# A helical minibinder against a Massilia STAS/SEC14 domain-containing protein

The starting design is an 82-residue minibinder that lays two helices against a STAS/SEC14 domain-containing protein from Massilia.

Target sequence: MSKFRPHGNYKLRLDGRILVSDLQGPWNLELVDAWMRAAYPMVKELAATGPHVHLTVVTGSLLCTPESLDRLTEVIVYTTAHMKCVGNPVVAAAEVEGRALFEPMYARIYDGSPPRGLFYDIETAKTWALELLAKEGF

Starting binder sequence: NEKEKKAEERAQLVKKIFKKFKKLAKEADEEEVLLLFAFQLGVMAMVEFFELTDKQREKIKKAFEELTKVLEKKLEKLRKQQ

Modelled complex:
Amino acid sequence: MSKFRPHGNYKLRLDGRILVSDLQGPWNLELVDAWMRAAYPMVKELAATGPHVHLTVVTGSLLCTPESLDRLTEVIVYTTAHMKCVGNPVVAAAEVEGRALFEPMYARIYDGSPPRGLFYDIETAKTWALELLAKEGF
Amino acid sequence: NEKEKKAEERAQLVKKIFKKFKKLAKEADEEEVLLLFAFQLGVMAMVEFFELTDKQREKIKKAFEELTKVLEKKLEKLRKQQ
């Protein structure tokens, strides 16, 4: 019984094999569902021709609801297993609300599976993404 | 030490965020109050990754309980106005 409107904003763009999401927080589950639904055709097309990285650039706030976190984890696991996602970096500048709150979680999961990380700037995150793609022959 | 300094900074950040939520609750409608409850829990999910002293953990628990009371009172008030 979802009675809530999406909270937050998203935009999608492709940079080669990197699917970039510009995400403005804070956000709720309804936004994640709309965002992932819009991303699906792009991910499907990428998966037909090779691996991809889903790079998220956050502005405003990193704050989100717990069900949003759960859904994002489910999507990341699914796309890694079935849609050739090879990494999921997040970019948030120092001034993004809640960044320091999220740092301990990212420190724990950085070496985990699927590969994920929290970065300060998009160029560092893109370099990391290109390294992951290169490991796959791309 | 730097580890303890970081933990204290994160505890203070949680308090700052909860103070912001209290402020937002003042003009919130019912859907917004319910959303603030959800964001509050999202913050606590991240706190589970912190390395905290018992004192810092109790400070966060107290701030959580204070915000919860504010949100509960606001929700009660809004439902009486229906």

Every structure here is predicted, and every binding outcome is inferred from those models rather than measured.

The binder's second helix supplies most of the interface. Its E31, L34 and L35 meet the target's N-terminal loop, F39 nestles among target P26, W27 and L63 to T65, and M46 and F49 lie on the target helix bearing L101 and M105. The binder's first helix adds nonpolar contacts and salt bridges, from R10 to target E103 and from K20 to target E97.

Each trial makes substitutions in the best binder so far, called the reference.

## Trial 1: A38→L

Binder A38, in the second helix, rests on target T65. With leucine here, the target is predicted to find the binder a tighter partner.

L38 keeps that contact and reaches target F4 and E67, while binder L35 also meets target F4. The longer side chain probably fills space that alanine leaves open. The substitution is carried forward.

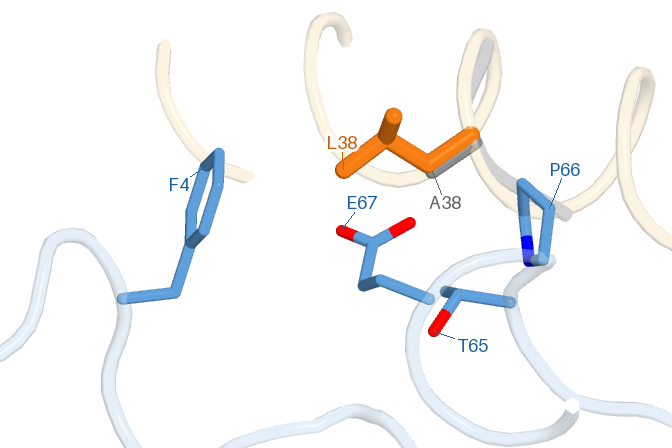
A38→L beside target F4, T65, P66 and E67, with the old side chain gray, the new one orange and target residues blue. Each close-up shows one of several predicted models, with close polar atoms joined by dashes; some don't hold up in repeat predictions, and the text doesn't count them.

## Trial 2: K20→H + F49→V

Binder K20 pairs with target E97, and F49 covers target P104, M105 and R108. Computationally, this variant binds far less favorably than the reference.

No reliable bound arrangement emerges. Weakening the salt bridge or replacing a broad ring with valine could be responsible, but the effects cannot be separated.

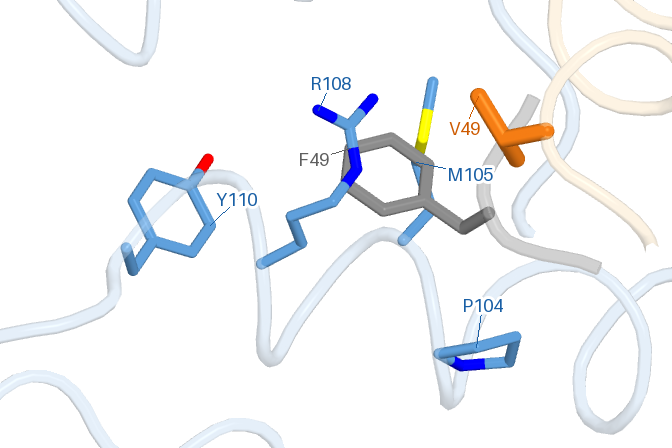
F49→V near target P104, M105, R108 and Y110.

## Trial 3: R10→Y + G42→H + F49→V

Binder R10 engages target A100, E103 and P104, G42 grazes target C64 to P66 and L69, and F49 lies against the helix around target M105. This variant is predicted to bind far less tightly than the reference.

Its placement is too uncertain for contacts to be read. Histidine may crowd a spot where glycine lets the helix approach closely, though either accompanying substitution could contribute.

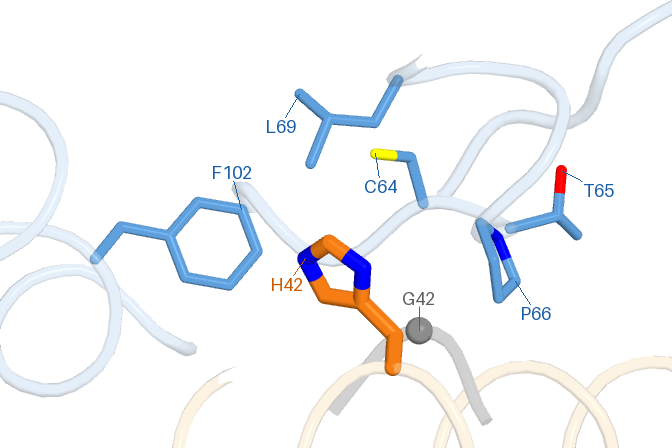
G42→H among target C64, T65, P66, L69 and F102.

## Trial 4: L41→E

Binder L41, in the second helix, leans on target P66. Given glutamate instead, the binder is expected to be an essentially unchanged partner.

E41 still touches that proline, and binder F39 picks up target H7. Glutamate's methylene groups apparently provide enough packing here. The reference keeps leucine.

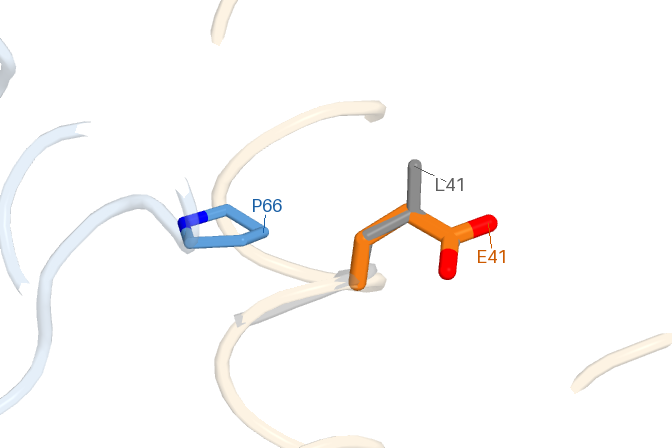
L41→E next to target P66.

## Trial 5: L35→A + G42→E

Binder L35 contacts target F4 and H7, while G42 sits close to target C64 to P66. In the computation, binding compares very unfavorably with the reference.

The model offers no trustworthy pose. Alanine may give up packing on the target's rings, and glutamate may force bulk and charge into a confined space.

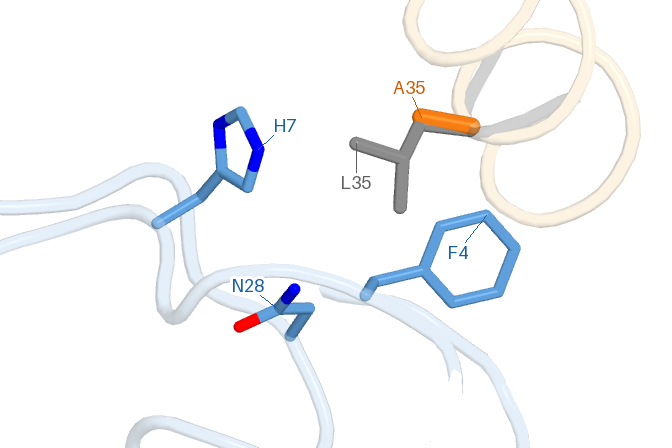
L35→A near target F4, H7 and N28, with the variant laid onto the earlier design's pose.

## Trial 6: L13→E + L41→E

Binder L13, in the first helix, touches target A100 and L101, and L41 touches target P66. The variant is predicted to bind more tightly than the reference.

E13 retains target L101, which binder V14 and I17 now also reach, and E41 stays on target P66. Since L41→E alone changes little, the gain probably involves position 13, perhaps through a small resettling of the first helix. Both substitutions are carried forward.

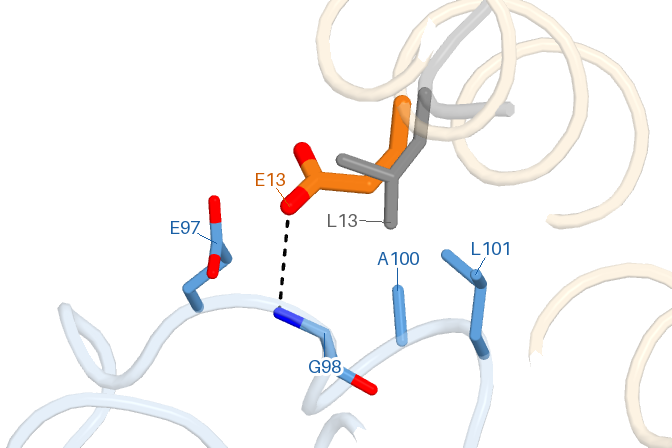
L13→E beside target E97, G98, A100 and L101.

## Trial 7: R10→Y + A45→V + F50→L

Binder R10 hydrogen-bonds to the backbone of target A100, pairs with target E103 and touches target P104. Binder A45 skims target L69, and F50, in the loop after the second helix, contacts target L101 and P104. With these substitutions, the target is expected to gain a tighter partner.

Y10 trades arginine's polar interactions for packing on target L101, V45 reaches target P66, and L50 keeps phenylalanine's partners. Improved nonpolar fit is plausible, though this trial cannot apportion the credit. All three enter the reference.

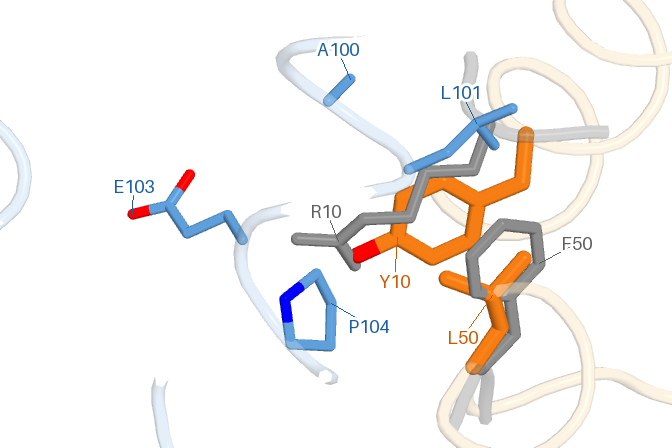
R10→Y + F50→L against target A100, L101, E103 and P104.

## Trial 8: Y10→Q + L38→K

Binder Y10 rests on target L101, and L38 on target F4 and T65. Computationally, the variant binds comparably to the reference, which is retained.

Q10 hydrogen-bonds to the backbone of target A100. K38 preserves leucine's contacts and forms a salt bridge with target E67. Lysine's long hydrocarbon stem probably stands in for leucine, while the new polar bonds may only repay the cost of shedding water.

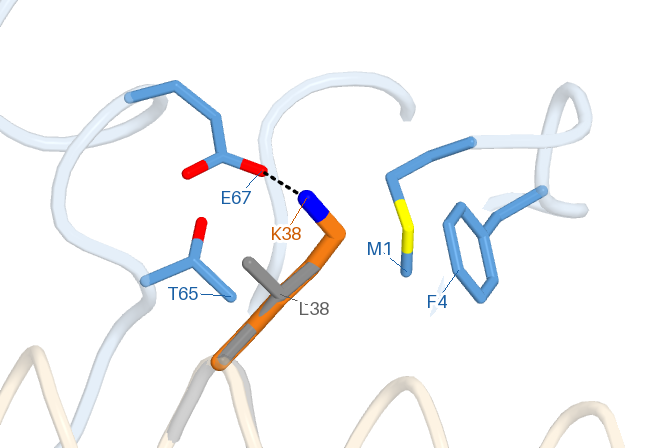
L38→K near target M1, F4, T65 and E67.

## Trial 9: I17→T + L50→I

Binder I17, in the first helix, meets target L63 and E97, while L50 meets target L101 and P104. This variant is modelled as binding less tightly than the reference.

T17 hardly reaches the target, and binder V43 also loses target L63. I50 keeps leucine's partners. Thinner cover over target L63 is a likely cause, although isoleucine's different branching could matter too.

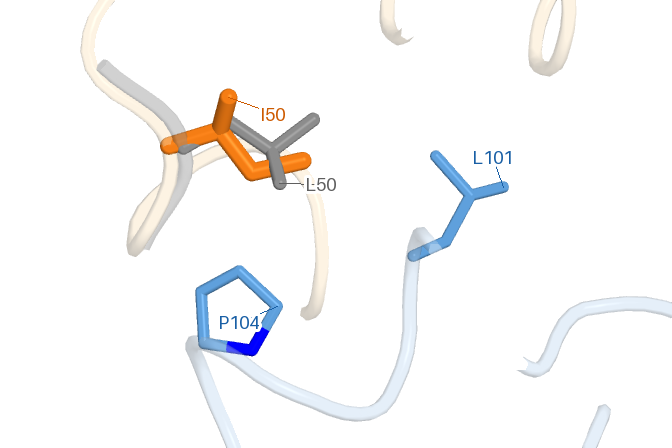
L50→I beside target L101 and P104.

## Trial 10: L35→I + F49→A

Binder L35 sits on target F4 and H7, and F49 spans target P104, M105, R108 and I109. With both replaced, the target is predicted to find the binder much the same partner.

I35 holds the same contacts, and A49 loses only target I109. The large ring at position 49 therefore seems dispensable, at least in this pairing. The reference stays as it is.

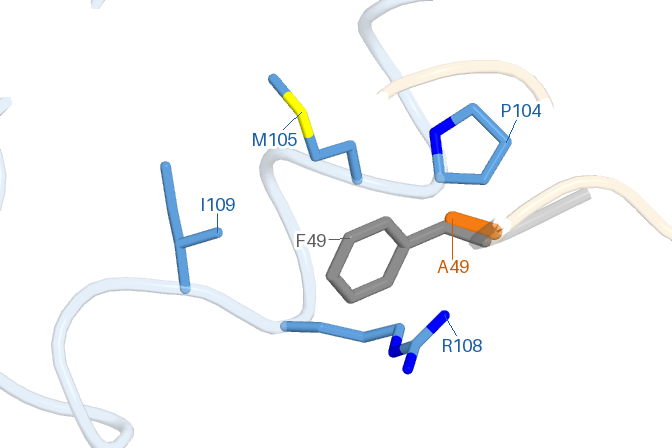
F49→A facing target P104, M105, R108 and I109.

## Trial 11: L34→F + M46→L + F49→S

Binder L34 touches target F4, M46 reaches target L101, F102 and M105, and F49 lies farther along that target helix. Computed binding is less favorable than for the reference.

F34 keeps its partner, but L46 loses target M105 and S49 merely brushes target R108. Binder L50 also slips off target L101. Reduced packing along this helix may explain the decline, though no single substitution is isolated.

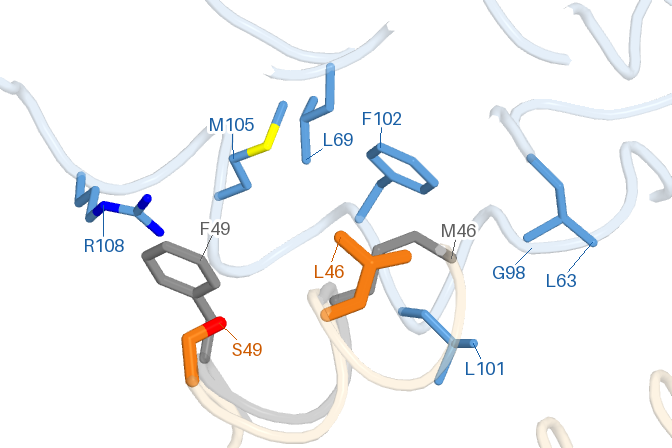
M46→L + F49→S with target residues including L101, F102, M105 and R108.

## Trial 12: L50→F

Binder L50 fits against target L101 and P104, and this substitution restores the starting residue. The variant is predicted to bind far less tightly than the reference.

F50 retains target P104 but loses target L101. Leucine evidently matters in this setting, probably because a rigid ring fits less well. Phenylalanine touches both residues in the starting design, so its fit may depend on its neighbors.

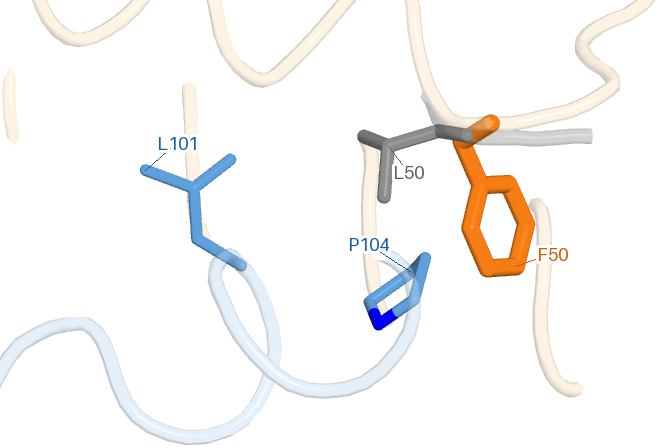
L50→F beside target L101 and P104.

## Trial 13: F39→Y

Binder F39 lodges among target P26, W27, C64 and T65. With tyrosine built in, the binder is expected to remain about as tight a partner.

Y39 keeps those contacts and adds packing and a hydrogen bond with target H7. The shared aromatic ring seems to do the work, with the hydroxyl accommodated at no net gain. The reference keeps phenylalanine.

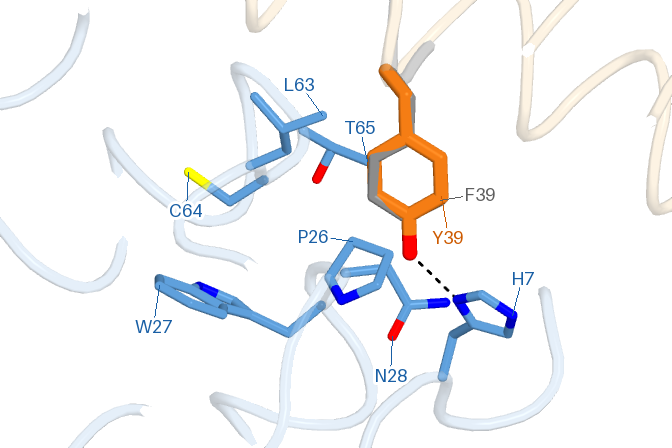
F39→Y among target H7, P26, W27, C64 and T65.

## Trial 14: E13→F

Binder E13 lies against target L101. Computationally, the phenylalanine variant binds on a par with the reference and is not adopted.

F13 touches target A100 and L101, while binder V43 loses target L63. That such different side chains perform alike suggests position 13 has no particular need for negative charge.

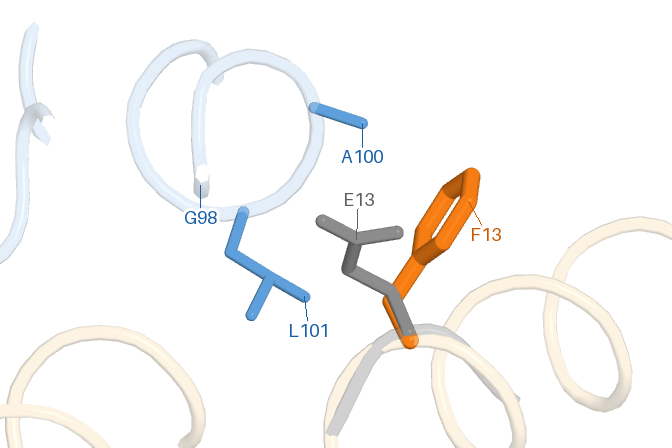
E13→F near target G98, A100 and L101.

## Trial 15: E31→D + F49→I

Binder E31 rests on target F4 and holds target R5 through a backbone hydrogen bond and a salt bridge. Binder F49 covers target P104, M105, R108 and I109. Predicted binding is weaker than for the reference.

D31 loses both bonds, presumably because aspartate is one methylene shorter. I49 keeps only target M105 and R108, and binder M46 loses target L101. Either substitution could account for the cost.

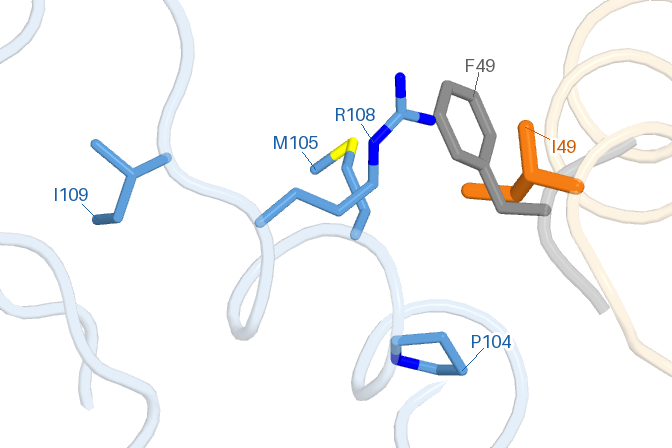
F49→I facing target P104, M105, R108 and I109.

## Trial 16: L38→P + F39→A

Binder L38 contacts target F4 and T65, while F39 occupies the site formed by target P26, W27, C64 and T65. With this pair, the target is predicted to find the binder a far looser partner.

P38 keeps only target T65, A39 touches target F4 instead of the aromatic site, and binder E31 loses its hydrogen bond to target R5. Proline probably distorts the helix, while alanine leaves the ring's space empty.

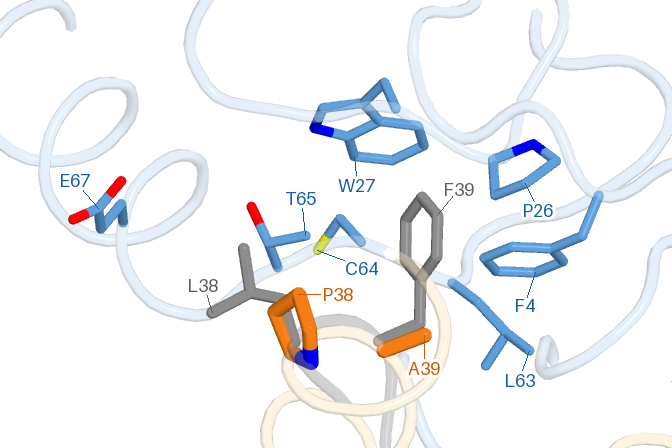
L38→P + F39→A near target F4, P26, W27, C64 and T65.

## Trial 17: L38→M + F49→R + L50→F

Binder L38 meets target F4 and T65, while F49 and L50 cover the target helix from L101 to I109. In the computation, this variant binds much less favorably than the reference.

M38 preserves leucine's contacts, R49 makes only glancing ones, and F50 again misses target L101. Arginine may be repelled by target R108, but L50→F alone already produces a large decline.

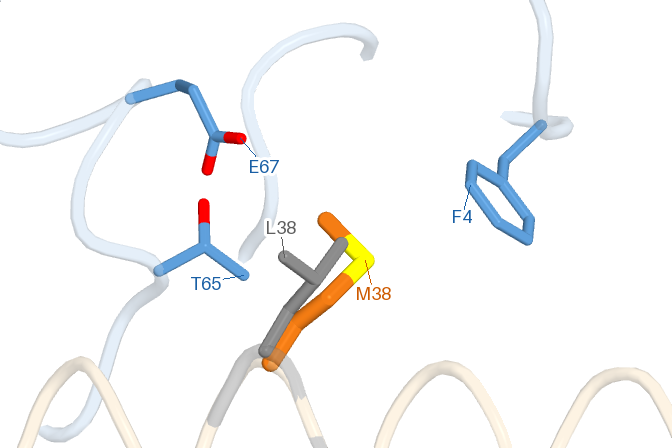
L38→M beside target F4, T65 and E67.

## Trial 18: F39→V + E41→M + F49→I

Binder F39 sits among target P26, W27, C64 and T65, E41 on target P66, and F49 on the helix around target M105. The variant is predicted to hold the target far less tightly than the reference does.

V39 touches only target L63, M41 stays on target P66, and I49 keeps only target M105. Vacating the aromatic site is a plausible cause, although the other substitutions may share the blame.

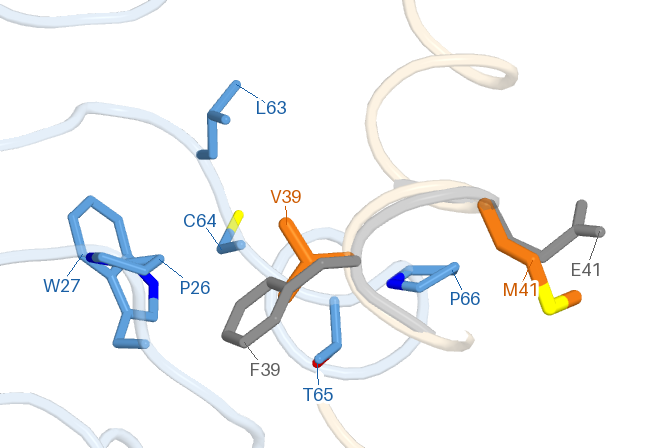
F39→V + E41→M near target P26, W27 and L63 to P66.

## The best design and what the target favors

The best design is the reference established in trial 7, carrying R10→Y + L13→E + A38→L + L41→E + A45→V + F50→L. Its predicted binding is far better than that of the starting design, and its interface is modelled with confidence.

Final binder sequence: NEKEKKAEEYAQEVKKIFKKFKKLAKEADEEEVLLLFLFQEGVMVMVEFLELTDKQREKIKKAFEELTKVLEKKLEKLRKQQ

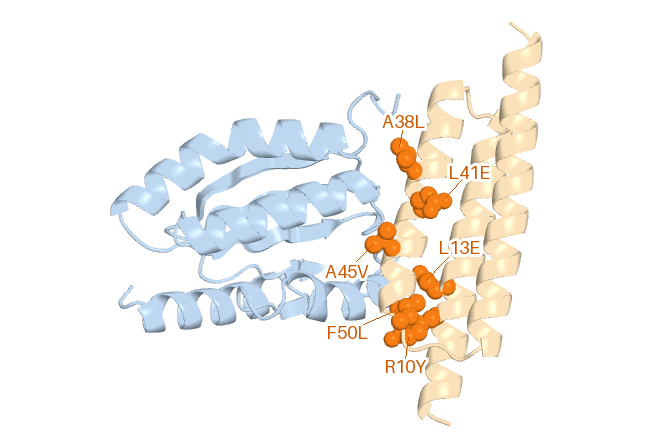
The whole final complex, with the target pale blue, the binder pale orange and side chains that differ from the start as orange spheres.

The predictions favor a largely nonpolar binder face. The clearest preferences are leucine at 50, against target L101 and P104, and a long side chain at 38, reaching target F4 and T65. At 39, either phenylalanine or tyrosine suits the site beside target P26 and W27. Combined substitutions suggest, less firmly, keeping binder I17 on target L63, M46 on target M105, E31 within reach of target R5, and glycine at 42.

Binder positions 13 and 41 accept charged or nonpolar residues, and added polar bonds at 10, 38 and 39 bring no evident predicted gain. Position 49 tolerates alanine, while its other replacements appear only in losing combinations.

The predictions argue most directly against phenylalanine at 50. More tentatively, they discourage removing the ring at 39, placing proline at 38, adding bulk at 42, and shortening the side chains at 17 and 31.